Side-chain replacements in a minibinder against a Herbaspirillum calcium-binding protein

The target is a calcium-binding protein from Herbaspirillum, possibly just one domain of it.

Target sequence: MLRGTVILGGGVDTLIGIENLGGTDAADRLVGDANDNRIEGYGGNDILSGGRGNDILIGGSGNDTYLYSAGDGKDILVDHDKTGRTDMLMLTDIDRTQLWFRHVDNDLQIDVLGTADQIRVKDWYVGGASGADNHIERIRTADGWTLYDSDVDKLVHAMAAFAPPEASQTRWTTGQVFLV

Starting binder sequence: KNLSIDVRFLKLNGKPVVAIEEHDIDSDDDKSMFIILGQVGKTVKILFEGEITDEEFEEFLKKNGIEEL

The predicted pose of the binder on its target:
């Protein structure tokens, strides 16, 4: 088992068997392995992918992109960017109807329905509902849906009107009752 | 697409349902995607999905007895 923190320069960096991965103040591409990883971009416009495992992804300053795919497990995103930059969560193979948004403690929780996959955005609600310093500003789904953080809060509020979906439910299912 | 989301809390036959309007903020088209979610047992279902105008959606709500909560 490899342990330790590795700090890598710009470009594409993928390390197998490293639990902690750190970038520089340049634009970095940091890719974890199948273990539980802690990945920190620091400065620059970084791309962070935890891979499988339960990972902690910390974009730092700059316009960062977090990549998340089906099977990536329970990840925690920490996005304390006080500069008002635009960060993005990109769901590479997950469609909007597979998602369920919840307010949990101080965090935003995004569940992938019917799976154990989960994204937790730390401290989303710290500083009130708009908590903009801790938001990921955009969430992109594979079917082309781009949500702004204010839209996410509307979905959280709407979904709170329902009991949590049954564990076997993998999508908002079609039960069409009306015709247009 | 750069979408804006609007949410309305409604009721159908005394049960809560939620309308989600997805509006493309860069489009000059007067249609939006409207989705109505309801819960049937423990399953959340799409009761309606259609790309229509606000006027068509209001008429749909009225015709189907869907009211503000």
């Amino acid at each position: 088992m490899l342990r330790g923190t590795v700090i890598l320069g710009g470009g594409v960096d993928t390390l197998i068997g490293i639990e902690n991965l750190g970038g520089t103040d340049a634009a970095d591409r940091l890719v974890g392995d199948a273990n539980d990883n802690r990945i920190e971009g620091y400065g620059g416009n970084d791309i962070l992918s935890g891979g499988r495992g339960n990972d902690i992804l910390i974009g730092g300053s700059g316009n960062d992109t977090y990549l998340y795919s089906a099977g990536d497990g329970k990840d925690i995103l920490v996005d304390h960017d006080k500069t008002g930059r635009t960060d993005m969560l990109m769901l590479t193979d997950i469609d909007r109807t597979q998602l369920w948004f919840r307010h949990v403690d101080n965090d935003l929780q995004i569940d992938v329905l019917g799976t154990a996959d989960q994204i937790r955005v730390k401290d989303w609600y710290v500083g009130g509902a708009s908590g903009a310093d801790n938001h990921i500003e955009r969430i992109r789904t594979a079917d082309g849906w781009t949500l702004y953080d204010s839209d996410v809060d509307k979905l959280v509020h709407a979904m709170a009107a329902f009991a949590p979906p049954e564990a076997s439910q993998t999508r908002w299912t079609t039960g069409q009752v009306f015709l247009v | 697409k750069n979408l804006s989301i609007d949410v309305r809390f409604l009721k159908l036959n005394g049960k809560p349902v939620v309308a989600i309007e997805e509006h493309d903020i860069d489009s000059d088209d007067d249609k939006s995607m409207f989705i109505i979610l309801g819960q049937v047992g423990k399953t959340v279902k799409i009761l309606f999905e259609g790309e229509i105008t606000d006027e068509e959606f209001e008429e749909f709500l009225k015709k189907n007895g869907i009211e503000e909560l």

All structures and binding effects here are computed, not measured, and may be mistaken.

Round 1 makes p.Asn2Asp, p.Ile46Phe, p.Glu49Asp and p.Asn64Gln in the binder. Asn2 hydrogen-bonds to target Tyr148, Ile46 meets Trp172 and Thr173, Glu49 grazes Arg96, and Asn64 touches Phe178. The predicted verdict is improved binding, making this the current lead. Asp2 keeps its hydrogen bond, Asp49 and Gln64 make only light contact, and Phe46 lies along the target loop from Thr173 to Val177. The ring's broader surface may help, though no replacement is tested alone.

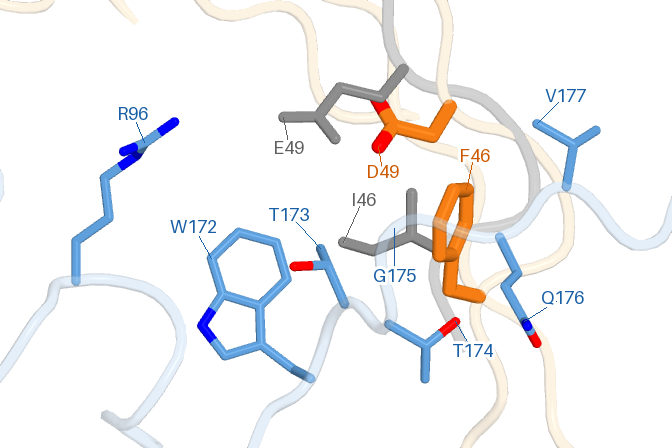
Binder p.Ile46Phe and p.Glu49Asp with target Arg96 and Trp172 to Val177, with old side chains gray, new ones orange and target residues blue. Each close-up shows one of several predicted models, with close polar atoms joined by dashes; the text follows the consensus of the predictions, so the two can differ.

Round 2 tries p.Leu3Ser and p.Lys45Arg. Leu3 rests against target Trp145 and Leu147 and pairs backbones with Thr146, while Lys45 touches Phe178. Here the variant is predicted to bind much worse, with no reliable placement on the target. Arginine conserves the charge, so the likelier cost is serine's loss of nonpolar surface.

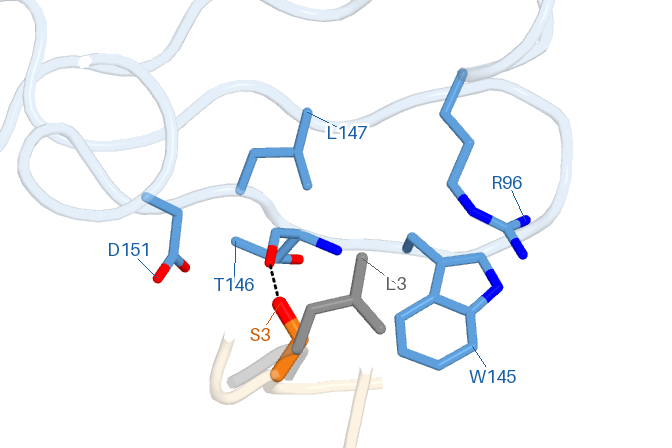
Binder p.Leu3Ser with target Trp145, Thr146 and Leu147.

Round 3 combines p.Ile5Phe, p.Val18Ala, p.Glu22Arg and p.Phe46Tyr. Ile5 contacts target Asp151, Lys154 and Leu155, Val18 meets Ala158 and Phe162, Glu22 forms a salt bridge with Arg96, and Phe46 follows the Thr173 loop. Predicted affinity falls sharply, and no dependable complex emerges. Charge repulsion from Arg96 is one plausible cause among several.

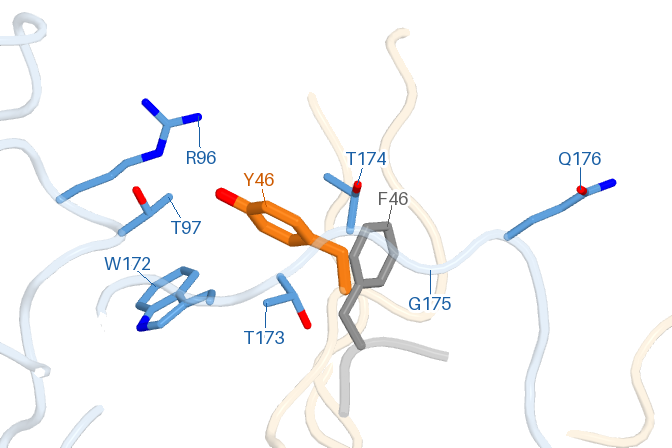
Binder p.Phe46Tyr with target Arg96 and Trp172 to Gln176.

Round 4 makes p.Ile5Pro, p.Glu22Leu, p.Gly38Ser and p.Phe46Leu. Ile5, Glu22 and Phe46 have the contacts just described, and Gly38 brushes target Phe162. The computed verdict is greatly reduced binding, with the binder's position uncertain. Proline lacks an amide hydrogen and suits strands poorly, so it may disrupt the first strand.

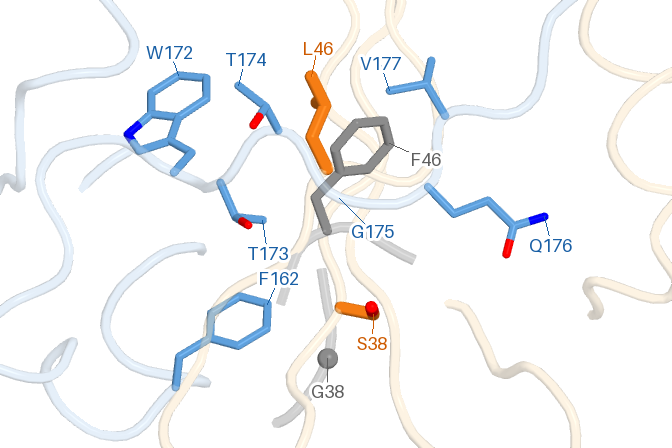
Binder p.Phe46Leu and p.Gly38Ser with target Phe162 and Trp172 to Val177.

Round 5 brings p.Leu12Arg and p.Val44Thr. Leu12 has no lasting contact, while Val44, in the fourth strand, touches target Trp100 and Phe162 and hydrogen-bonds through its backbone to Gln169. This variant is predicted to bind much better and becomes the current lead. Arg12 hydrogen-bonds to the backbone of target Val180. Thr44 sits against Phe162 and Pro165 and bonds to the backbone of Ala163. Threonine keeps valine's branched shape while adding a hydroxyl, which probably suits this exposed loop backbone, but the credit cannot be divided. In this model, binder Phe46 now meets target Trp100, Gln169 and Trp172.

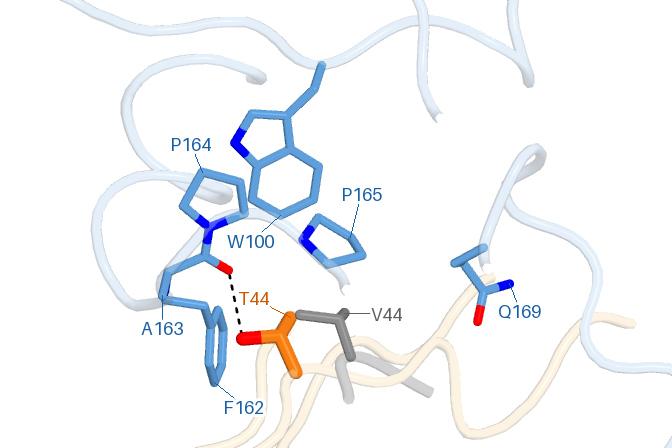
Binder p.Val44Thr with target Trp100, Phe162, Ala163, Pro165 and Gln169.

Round 6 restores two starting residues through p.Arg12Leu and p.Phe46Ile, replacing the partner of target Val180 and the ring between Trp100 and Trp172. Modelled affinity drops steeply. Leu12 finds no steady partner, and Ile46 touches Trp172 to Thr174 without reaching Trp100. Losing the ring, the hydrogen bond or both may be responsible.

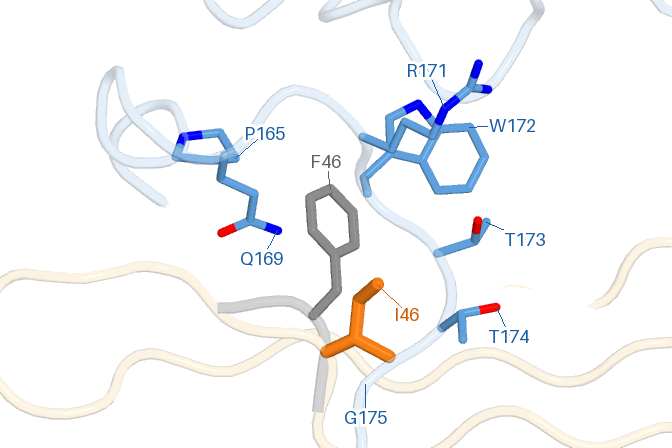
Binder p.Phe46Ile with target Gln169, Trp172, Thr173 and Thr174.

Round 7 tests p.Asp24Glu and p.Val40Gly. Asp24 lies against target Trp145, and Val40 only skims Phe178. The verdict is a large predicted loss of binding. Glu24 keeps its contact and Gly40 grazes Gln169, but the binder shifts, and its Glu22 and Thr43 lose contacts with target Arg96 and Glu166. Glycine may loosen the third strand.

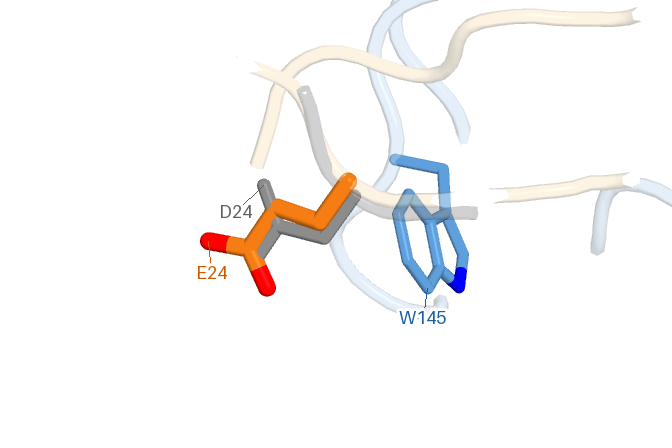
Binder p.Asp24Glu with target Trp145.

Round 8 pairs p.Glu22Tyr with p.Val40Ala. Glu22 is salt-bridged to target Arg96, and Val40 lightly touches Phe178. The model has this variant binding far worse. Tyr22 rests on Arg96 without a polar bond, Ala40 brushes Leu179 and Val180, and binder Phe46 loses target Trp100. Arg96 may need a hydrogen-bonding partner, and valine may support the strand better than smaller residues do.

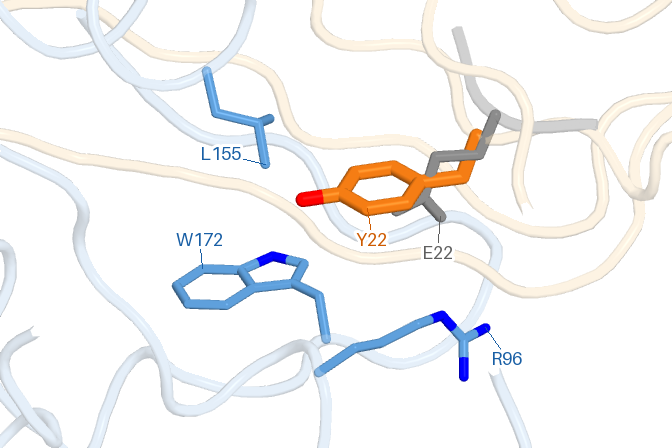
Binder p.Glu22Tyr with target Arg96, Leu155 and Trp172.

Round 9 makes p.Lys1Glu and p.Phe46Tyr. Lys1 pairs backbones with target Gly144 and Thr146 and touches Trp145, while Phe46 sits among Trp100, Gln169 and Trp172. Expected affinity decreases greatly, and no trustworthy arrangement is found. Tyrosine's hydroxyl may fit poorly between the tryptophans, and the charge reversal near target Asp143 may add to the cost.

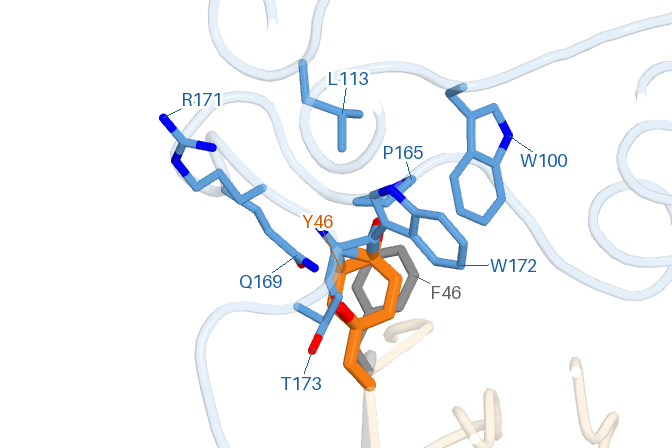
Binder p.Phe46Tyr with target Trp100, Leu113, Gln169 and Trp172.

Round 10 combines p.Met33Glu, p.Thr44Val, p.Phe46Glu and p.Leu47Trp. Met33 grazes target Arg96, Thr44 bonds to Ala163, Phe46 contacts both tryptophans, and Leu47 meets Phe178. The predicted verdict is severely reduced binding, without a settled placement. Putting a charge in a largely aromatic site is a likely problem, as is removing the Thr44 hydroxyl.

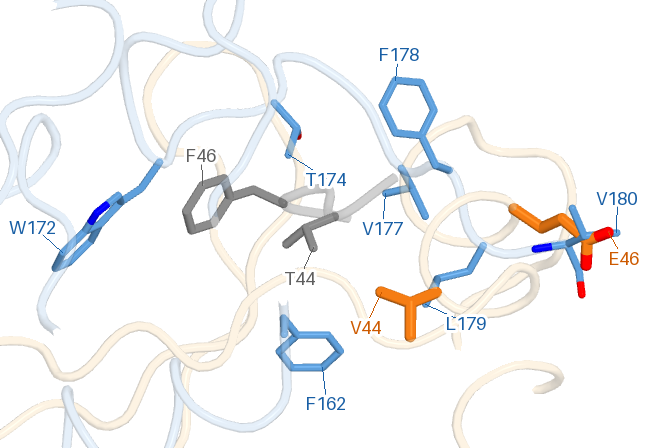
Binder p.Phe46Glu and p.Thr44Val, laid onto the earlier design's pose, with target Phe162, Trp172 and Phe178.

Round 11 tries p.Val7Ala and p.Glu22Leu. Val7 lies on the target helix at Lys154 and Ala158, and Glu22 pairs with Arg96. This one is predicted to bind much more weakly. Ala7 hardly reaches Ala158, Leu22 touches Trp172 instead of Arg96, and binder Ile5 loses its backbone bond to target Asp151. Thinner helix coverage and the missing polar partner could both contribute.

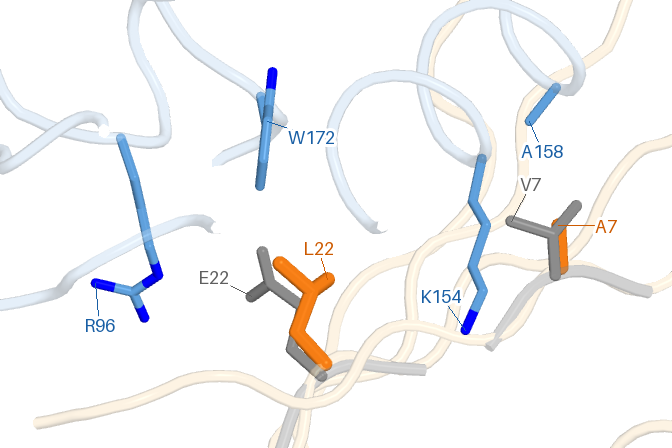
Binder p.Glu22Leu and p.Val7Ala with target Arg96, Lys154, Ala158 and Trp172.

Round 12 makes p.Leu47Thr and p.Phe60Leu. Leu47 touches target Phe178, and Phe60, in the binder's helix, touches Val177. Computed affinity declines markedly. Thr47 hydrogen-bonds to the backbone of target Gly175, while Leu60 makes no persistent contact. The new bond apparently cannot repay the lost hydrophobic contact with the target's tail.

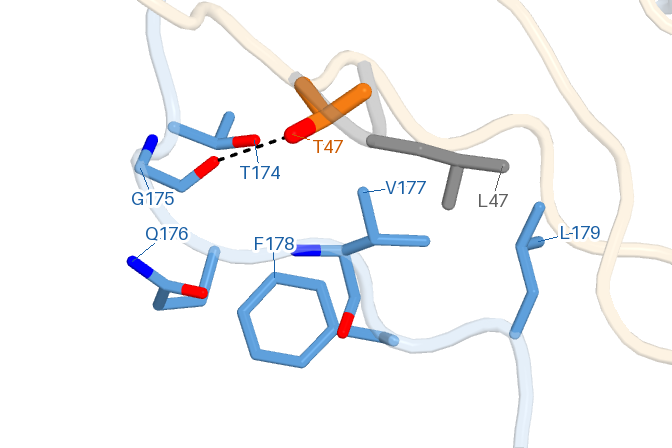
Binder p.Leu47Thr with target Gly175, Val177 and Phe178.

Round 13 brings p.Lys1Met, p.Leu37Phe, p.Thr44Ser and p.Phe46Tyr. Lys1 adjoins target Trp145, Leu37 contacts Trp100, Met159 and Phe162, Thr44 meets Phe162, Ala163 and Pro165, and Phe46 lies by Trp100 and Trp172. The modelled verdict is much weaker binding, with no credible complex. Two enlarged residues may crowd Trp100, and serine gives up threonine's methyl group.

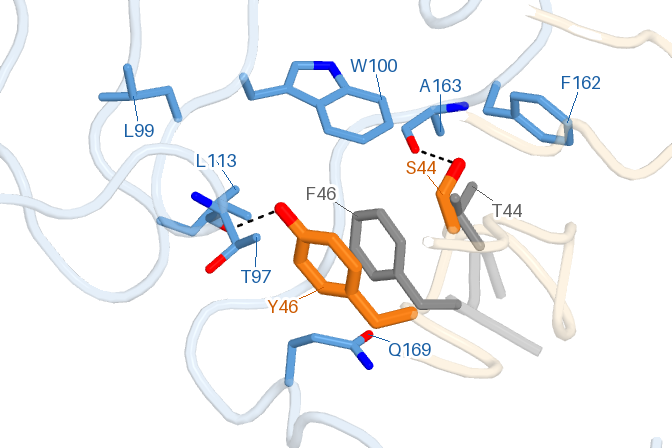
Binder p.Phe46Tyr and p.Thr44Ser with target Trp100, Phe162, Ala163 and Gln169.

Round 14 tests p.Phe46Tyr with p.Asp49His. Phe46 touches target Trp100, Gln169 and Trp172, while Asp49 meets Thr173 and bonds to the backbone of Thr174. The prediction is that this variant binds far worse. Tyr46 contacts Pro165, Gln169 and Trp172 but leaves Trp100. His49 hydrogen-bonds to Trp172, Gly175 and Gln176, yet binder Leu47 loses target Phe178. Again, new hydrogen bonds seem a poor trade for nonpolar contacts.

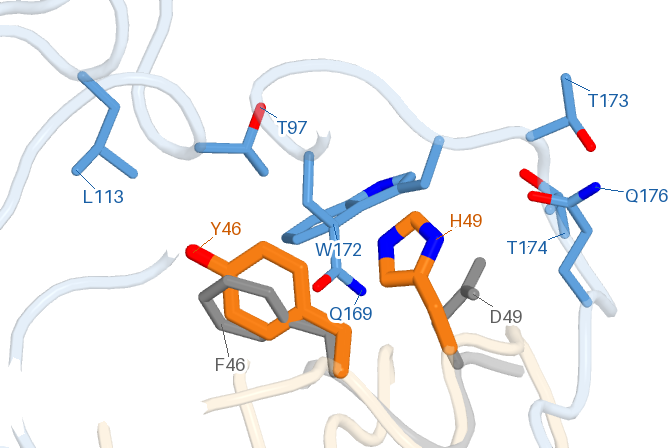
Binder p.Phe46Tyr and p.Asp49His with target Gln169, Trp172, Thr174 and Gln176.

Round 15 pairs p.Asp2Glu with p.Val18Trp. Asp2 hydrogen-bonds to target Tyr148, and Val18, in the second strand, sits against Ala158 and Phe162. Predicted affinity falls a long way, and the docking becomes uncertain. Tryptophan is probably too bulky for a position so close to the target helix.

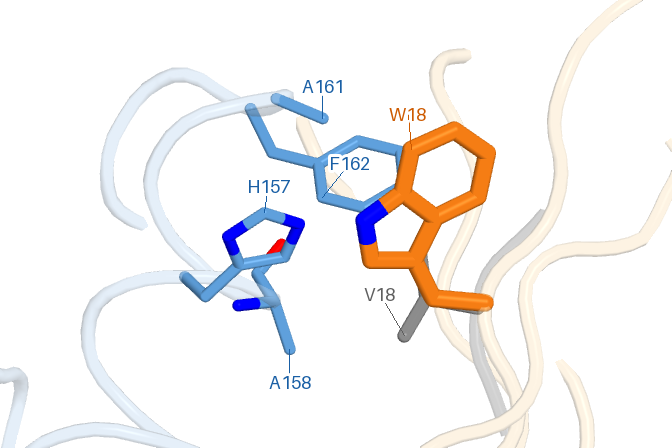
Binder p.Val18Trp with target His157, Ala158, Ala161 and Phe162.

Round 16 makes p.Glu22Gln and p.Gln39Thr. Glu22 has its salt bridge to target Arg96, and Gln39 touches Phe162. The computed verdict is improved binding, and this becomes the current lead. Gln22 hydrogen-bonds to Arg96 and also meets Trp172, while Thr39 retains Phe162. Binder Met33 and Lys45 gain contacts with target Trp145 and Phe178. The salt bridge thus appears dispensable when a hydrogen bond remains, although the strand-favoring threonine could also explain the gain.

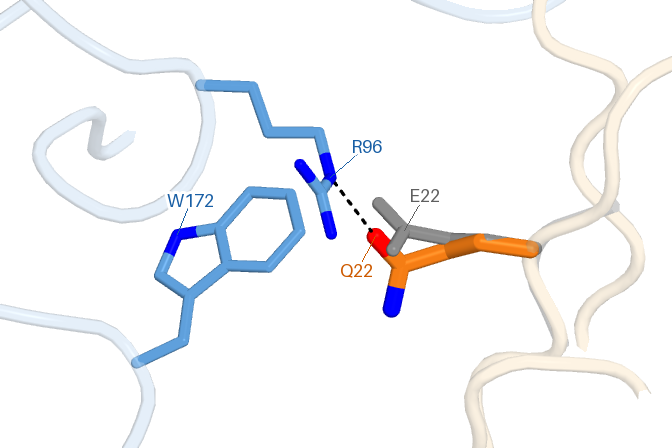
Binder p.Glu22Gln with target Arg96 and Trp172.

Round 17 tries p.Phe9Leu and p.Ile35Met. Phe9 covers target His157 and Ala158, and Ile35 touches Trp172. The variant is expected to bind much worse. Met35 keeps Trp172, but Leu9 holds only His157, and binder Thr39 and Lys45 lose target Phe162 and Phe178. The flat ring probably covers the helix better, though flexible methionine may share the blame.

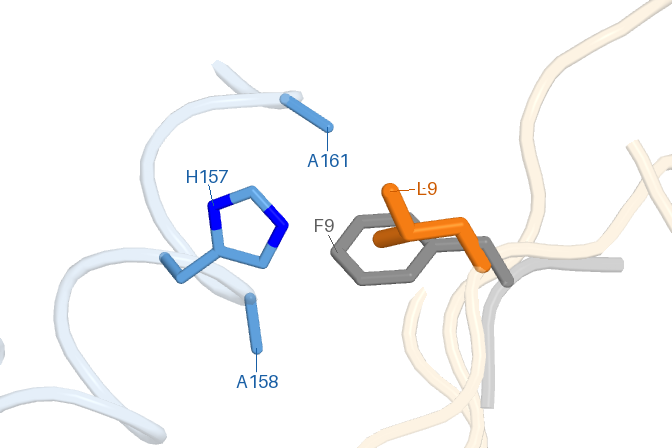
Binder p.Phe9Leu with target His157, Ala158 and Ala161.

Round 18 makes p.Ile5Glu and p.Leu37Lys. Ile5 contacts target Asp151, Lys154 and Leu155, and Leu37 contacts Trp100 and Phe162. Modelled affinity decreases sharply, leaving no convincing placement. Both replacements put charges against nonpolar surfaces, where shedding water is likely to be costly.

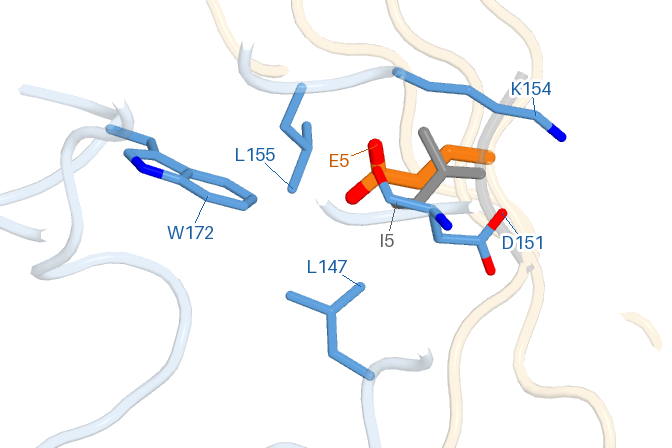
Binder p.Ile5Glu, laid onto the earlier design's pose, with target Asp151, Lys154 and Leu155.

The best design is the lead from round 16, carrying p.Asn2Asp, p.Leu12Arg, p.Glu22Gln, p.Gln39Thr, p.Val44Thr, p.Ile46Phe, p.Glu49Asp and p.Asn64Gln. Its interface is modelled with confidence, and it is predicted to bind far better than the starting design.

Final binder sequence: KDLSIDVRFLKRNGKPVVAIEQHDIDSDDDKSMFIILGTVGKTTKFLFDGEITDEEFEEFLKKQGIEEL

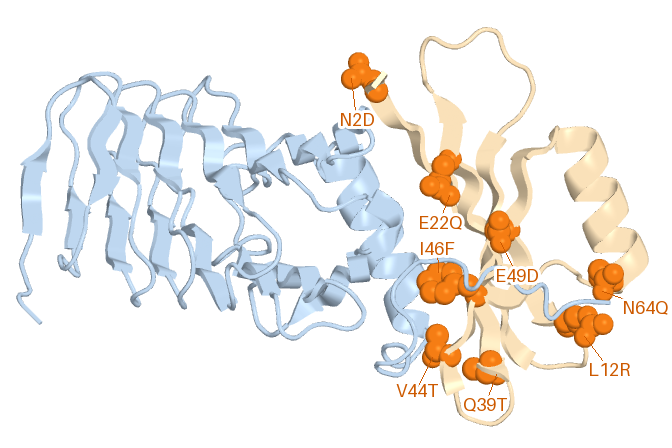
The whole final complex, with the target pale blue, the binder pale orange and side chains that differ from the start as orange spheres.

Since replacements always come in groups, each preference is an inference. The predictions favor a binder whose first strand pairs with the target backbone at Gly144 and Thr146, with Leu3 against target Trp145. They favor hydrophobic cover for the helix from Asp151 to Ala158, supplied by binder Ile5, Val7, Phe9, Val18 and Ile20. The target's aromatic residues Trp100, Phe162 and Trp172 are best met by binder Leu37 and Phe46, and its tail around Phe178 and Leu179 by Leu47 and Phe60.

Polar groups are favored where they have a partner: binder Thr44 at the target's Ala163 backbone, Gln22 at Arg96, and Asp2 at Tyr148. Arg12 also belongs to the favored set, although in the final model it rests against target Leu179 without its earlier hydrogen bond. The predictions argue against charges at binder positions 5, 37 and 46, tyrosine at 46, great bulk at 18, smaller side chains at 3, 7, 9 and 40, and any residue at 22 that gives up the polar bond to target Arg96.